# Designing a nanobody against a RiboL-PSP-HEPN domain-containing protein

The target was a RiboL-PSP-HEPN domain-containing protein from Gammaproteobacteria.

Target sequence: MMPKKENAVNLQLILLGYNEAFERLQTGRSTARMAADSCRLYIPLLETLGWADVIEEWINEKYGKKWVKQLPASVHHLEEVIIGFRYARNVVHHRWSTAVELDEQPFLLQDWIWKNNLPSTKPQPTNEAAYKSRLAGRALRHTFKDLHTLYREVEANFS

Starting nanobody, numbered sequentially along the chain: QVQLVESGGGLVQAGGSLRLSCGASGTTKPPVVMGWYRQASGKQRELVASILINGVATYADSVKGRFTISRDNAKNTVYLQMNSLKPEDTAVYYCKAELLANLEIYRYWGQGTQVTVSS

Computed backbone of the complex, before any changes:
């Protein structure tokens, strides 16, 4: 328990890093939509997904691989969201894919959605199934809202 | 409601020293970032020094070696020790705090304290 103070400080800094990257992603969503250009999202998306990986590694080191089950039962269904994001991060990083596209709504209603099919890497059937179930075809803002619901419980319950 | 209260400003001769303090009330957790900004008459507000919850500090080039930022997380207080003061350090000094809560960053400013350095 001696490193508990250091761990609490490290979690807050990691969450700050995530939030700053996500703020850049939110800014990039608007400008990329106006330009109809998903390439403007690549860097902030990669940064945000990279911080999500850092958060997960920190939690795994301190609480083990089954950490979602240590959170309130109301968020246990969101474990599949994490797995889907892990798949998306892997593809964005290793295949240099933007992973997103504009939906087919009229311009004023358009939003960025996860592509239904991403370029394949090595076989990852469990992670790909989670991506198809929880991310594919859904708006970025909705999927990140799910992720953030889980992260708020991490912030509240893990130190 | 989170509030920041600065103290320690005043009039000082060039070459002198001042110590600014800023306490954050209305929160039980230490702010993730605390810092000092200053605004001289007719100029834009500029960063002076910033300090993370883990003690890592950064400084504007114009104050390096003369100013030291520190914080006491148990008291939610940040300090600015200002040594070797120059007339160009004359400004209103503002405390800033950034709190992380519910995965949101909330930014707060103090009302400011005047520092005047006479030649």

All structures and outcomes described here were computed predictions, not experimental measurements.

## CDR2 and CDR3 against the target helices

Round 1 made two swaps in the starting nanobody, which served as the first reference: L52V in CDR2 and L100F in CDR3. L52 had packed against target L13, and L100 against target L15. With both in place, the binder was predicted to underperform the reference. It could not be placed reliably on the target, so its new contacts were unknown. One or both leucine pairings may have depended on shape as well as hydrophobicity.

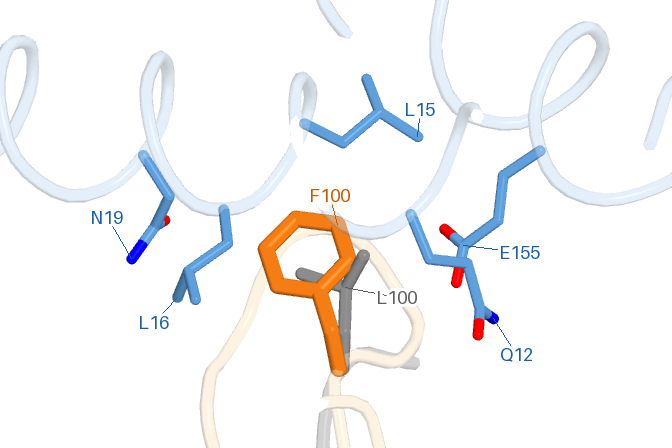
L100F near target Q12, L15, L16, N19 and E155, with the old side chain gray, the new one orange and target residues blue. These views use one predicted model apiece and draw its polar contacts as dashes; the description keeps to bonds found in a majority of the models.

Round 2 combined N102R and R107Y in CDR3. N102 had made backbone hydrogen bonds with target R152 and E155, while R107 had only grazed target E23. The pair seemed unfavorable to predicted binding, and no dependable pose emerged. An arginine beside target R152 might have been repelled, but neither swap was tested alone.

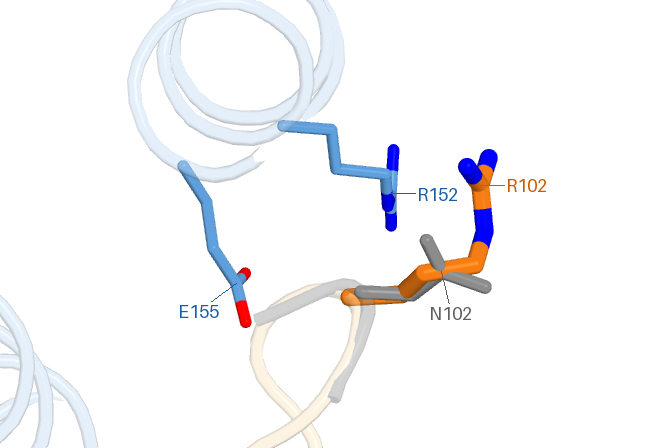
N102R beside target R152 and E155.

Round 3 introduced L52W, at the contact with target L13, and N102Y, at the contact with target R152 and E155. The binder bearing them was expected to engage the target far less tightly than the reference. Its position was uncertain, and a bulky ring may have crowded either site.

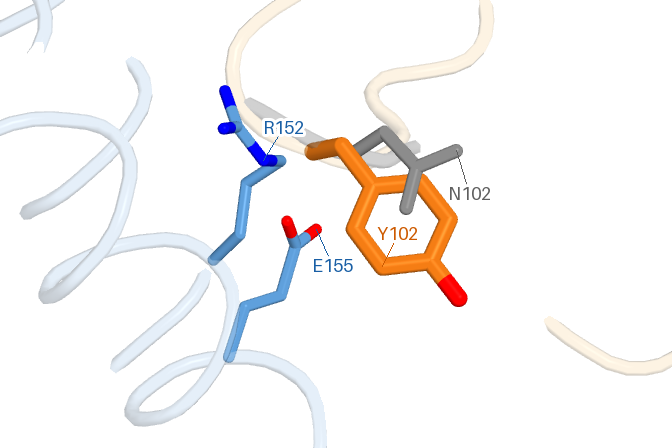
N102Y beside target R152 and E155.

## Contacts across the three loops

Round 4 paired V32G in CDR1 with I53V in CDR2. V32 had rested on target Q12 and L16, and I53 on target V9. Under these swaps, computed affinity went down. No trustworthy complex was obtained, although both swaps removed nonpolar surface and could have loosened the packing.

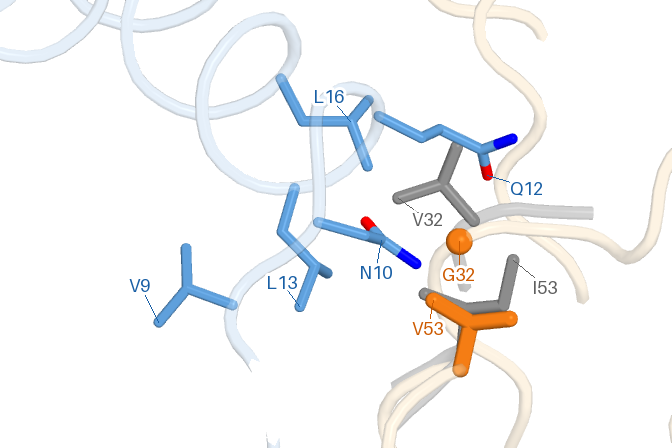
V32G and I53V with target V9, N10, Q12, L13 and L16.

Round 5 tested N102D alone, again at the backbone hydrogen bonds with target R152 and E155. With it in place, the binder fell short of the reference in the prediction and had no well-defined pose. Aspartate is about the size of asparagine, so repulsion from target E155 was a plausible cause. A position that bonds through the backbone can still be sensitive to its side chain.

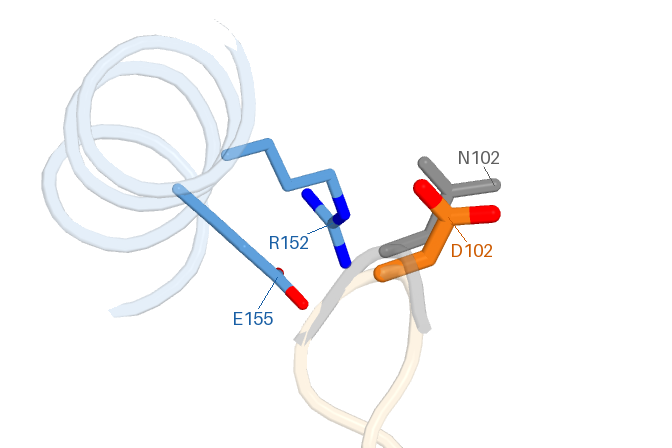
N102D beside target R152 and E155.

Round 6 made L100E, replacing the leucine that lay against target L15. The swap appeared unfavorable to modelled binding. The new contacts could not be established, but burying a carboxylate against a leucine would probably have cost hydration with little in return.

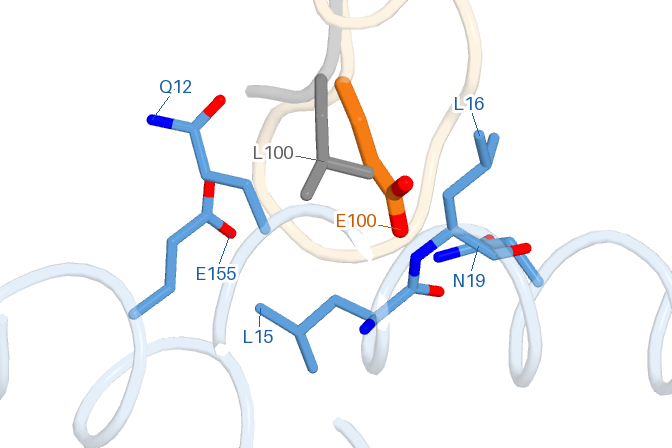
L100E laid onto the earlier design's pose, near target Q12, L15, L16, N19 and E155.

Round 7 made V33I in CDR1, where the valine had just brushed target L16. This binder was predicted to engage the target about as tightly as the reference. I33 packed against target L16, and binder E98 no longer sat close to the like charge of target E20. These changes looked helpful and did not explain the unchanged outcome. The swap was not kept.

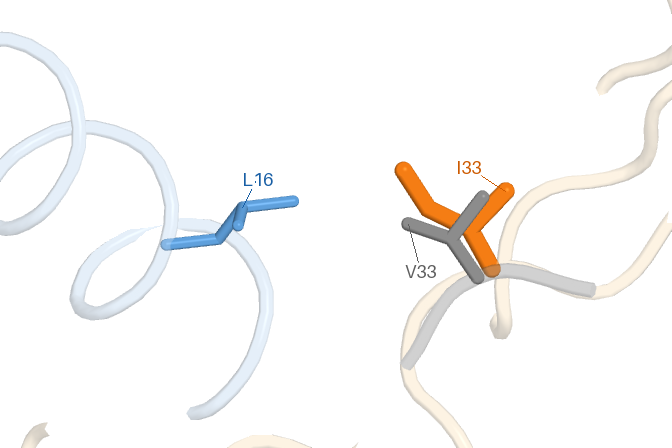
V33I next to target L16.

## CDR3 along the helical face

Round 8 combined A101I and I105Y. A101 had made only glancing contact with target E155, whereas I105 had packed against target L16 and N19. Predicted affinity fell under the pair, and the binding geometry was unresolved. Tyrosine may have been too large for position 105, although A101I could also have been responsible.

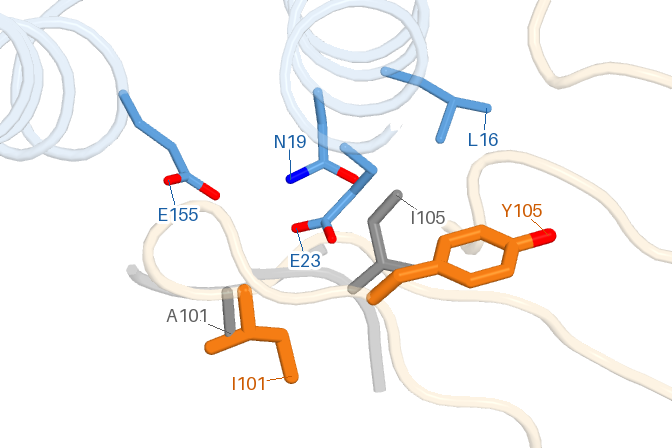
I105Y and A101I with target L16, N19, E23 and E155.

Round 9 made L100N at the contact with target L15. With this swap, the binder was modelled as underperforming the reference, and no reliable pose was found. Since neutral asparagine fared poorly as glutamate had, charge alone could not account for both results. Together with the phenylalanine variant, they suggested a preference for a nonpolar side chain shaped like leucine. The starting nanobody remained the reference.

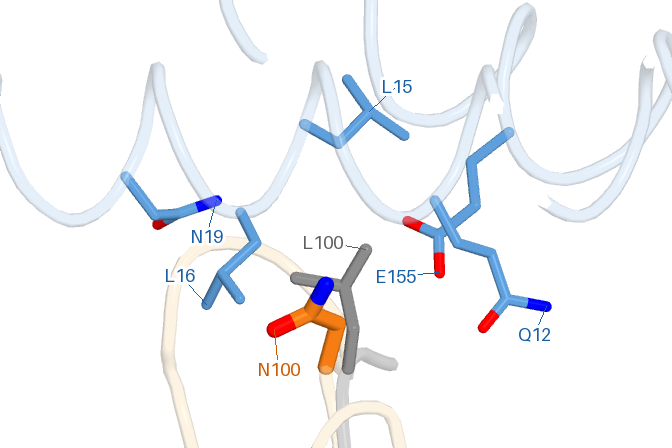
L100N laid onto the earlier design's pose, near target Q12, L15, L16, N19 and E155.

## CDR2 where the target loop meets a helix

Round 10 paired I53N with E104Q in CDR3. I53 had leaned on V9 in a target loop, and E104 had scarcely reached target N19. The pair seemed favorable to predicted binding, and this design became the reference. N53 formed hydrogen bonds with target N10 and Q12, and neighboring binder N54 gained one to the backbone of target A8. Q104 made no lasting contact. The new polar network was a likely reason, but removing a negative charge at position 104 might also have helped.

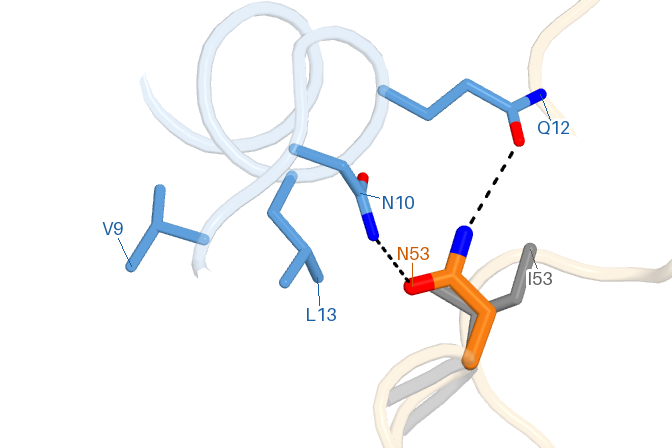
I53N among target V9, N10, Q12 and L13.

Round 11 made L52D, replacing the leucine that packed against target L13. The resulting binder was expected to hold the target far less tightly than the reference and was set aside. It could not be positioned with confidence. Aspartate probably broke up a hydrophobic contact, and the earlier valine and tryptophan variants were consistent with a need for leucine's size too.

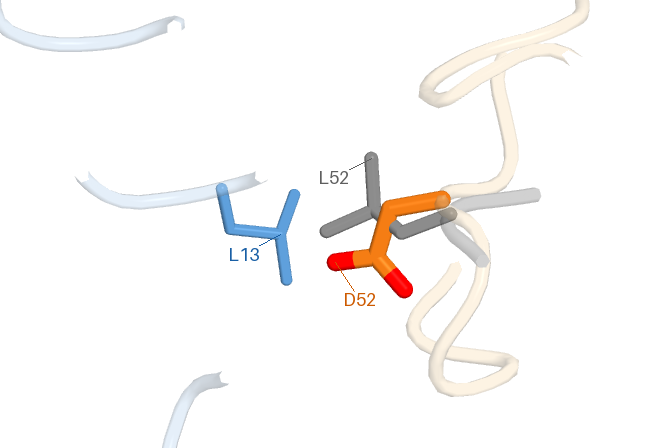
L52D next to target L13.

## The helix around target L16 and E20

Round 12 made E98K in CDR3, where the glutamate had sat close to target E20. Under this swap, computed affinity went up sharply, and the design became the reference. K98 formed a salt bridge with target E20, binder R107 gained one with the same residue, and binder L103 added packing against target R152. Reversing the charge most likely turned a repulsion into an attraction and made the site more hospitable to R107.

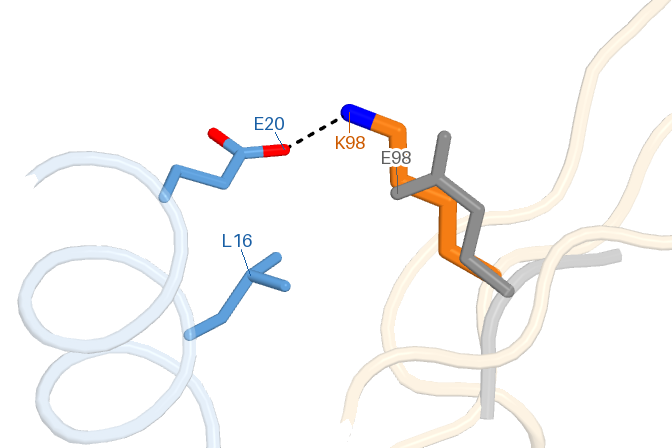
E98K with target L16 and E20.

Round 13 made I105T, at a residue that by then packed against target L16, N19 and E20. With it in place, the binder was predicted to outperform the reference, and the swap was carried forward. T105 kept the contact with target L16 and made a hydrogen bond to target N19. Threonine offers both a methyl and a hydroxyl group, which probably suited this partly polar surface without the bulk of tyrosine.

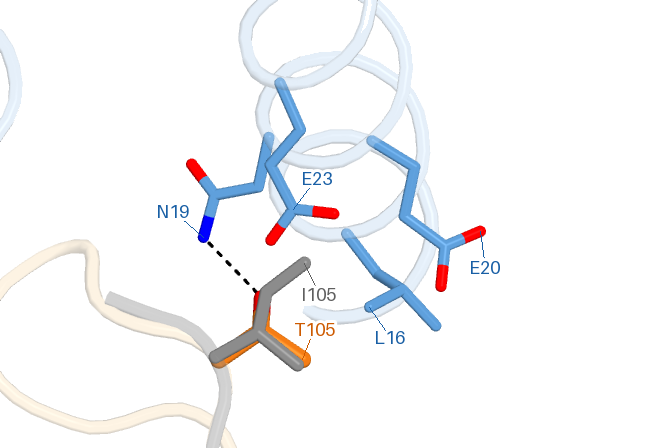
I105T with target L16, N19, E20 and E23.

## The surface around target Q12 and L13

Round 14 made V32Y, where the valine nestled against target Q12, L13 and L16. The swap appeared strongly unfavorable to modelled binding and was dropped. No credible pose remained. The ring probably overfilled a snug site, which glycine may have underfilled in round 4.

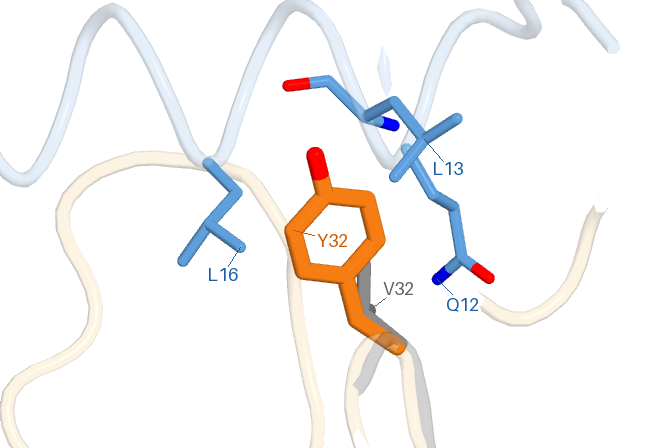
V32Y laid onto the earlier design's pose, near target Q12, L13 and L16.

Round 15 combined N53I with A101I. In the reference, N53 made a hydrogen bond to target N10 and packed against target L13, while A101 lightly touched target E155. The binder bearing both swaps was predicted to engage the target less tightly than the reference, and neither was kept. I53 retained the packing but lost the hydrogen bond, and I101 still only skimmed target E155. This supported a role for asparagine at position 53 without proving it, because A101I was never tested alone.

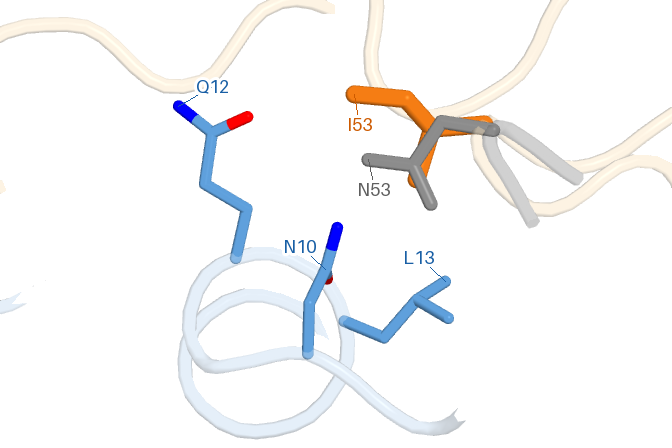
N53I with target N10, Q12 and L13.

## The whole interface

The best design came from round 13. It carried I53N, E98K, E104Q and I105T, and was predicted to bind far better than the starting nanobody, with a confidently modelled interface.

Final sequence: QVQLVESGGGLVQAGGSLRLSCGASGTTKPPVVMGWYRQASGKQRELVASILNNGVATYADSVKGRFTISRDNAKNTVYLQMNSLKPEDTAVYYCKAKLLANLQTYRYWGQGTQVTVSS

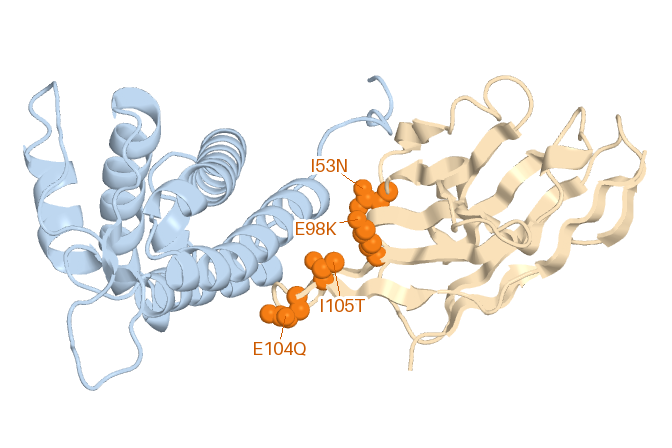
The final complex, with the target pale blue, the binder pale orange and side chains that differ from the start as orange spheres.

The predictions favored a center of modestly sized aliphatic side chains, with binder V32, L52 and L100 covering target L13, L15 and L16. Binder L103, which was never varied, rested on target H148 and Y151, and both it and N102 made backbone hydrogen bonds with target E155.

Around this center, they favored matching the target's charge and polarity. The clearest case was lysine at binder position 98 facing target E20, accompanied by binder R107 bridging target E20 and E23. Threonine at binder position 105 suited target L16 and N19. Less certainly, asparagine at position 53 suited target N10, next to binder N54 on the backbone of target N7 and A8.

Single swaps argued against acidic residues at binder positions 52, 98, 100 and 102, asparagine at 100 and tyrosine at 32. Paired swaps gave weaker warnings against shrinking positions 32 and 52, or adding bulk at 52, 100, 101, 102 and 105.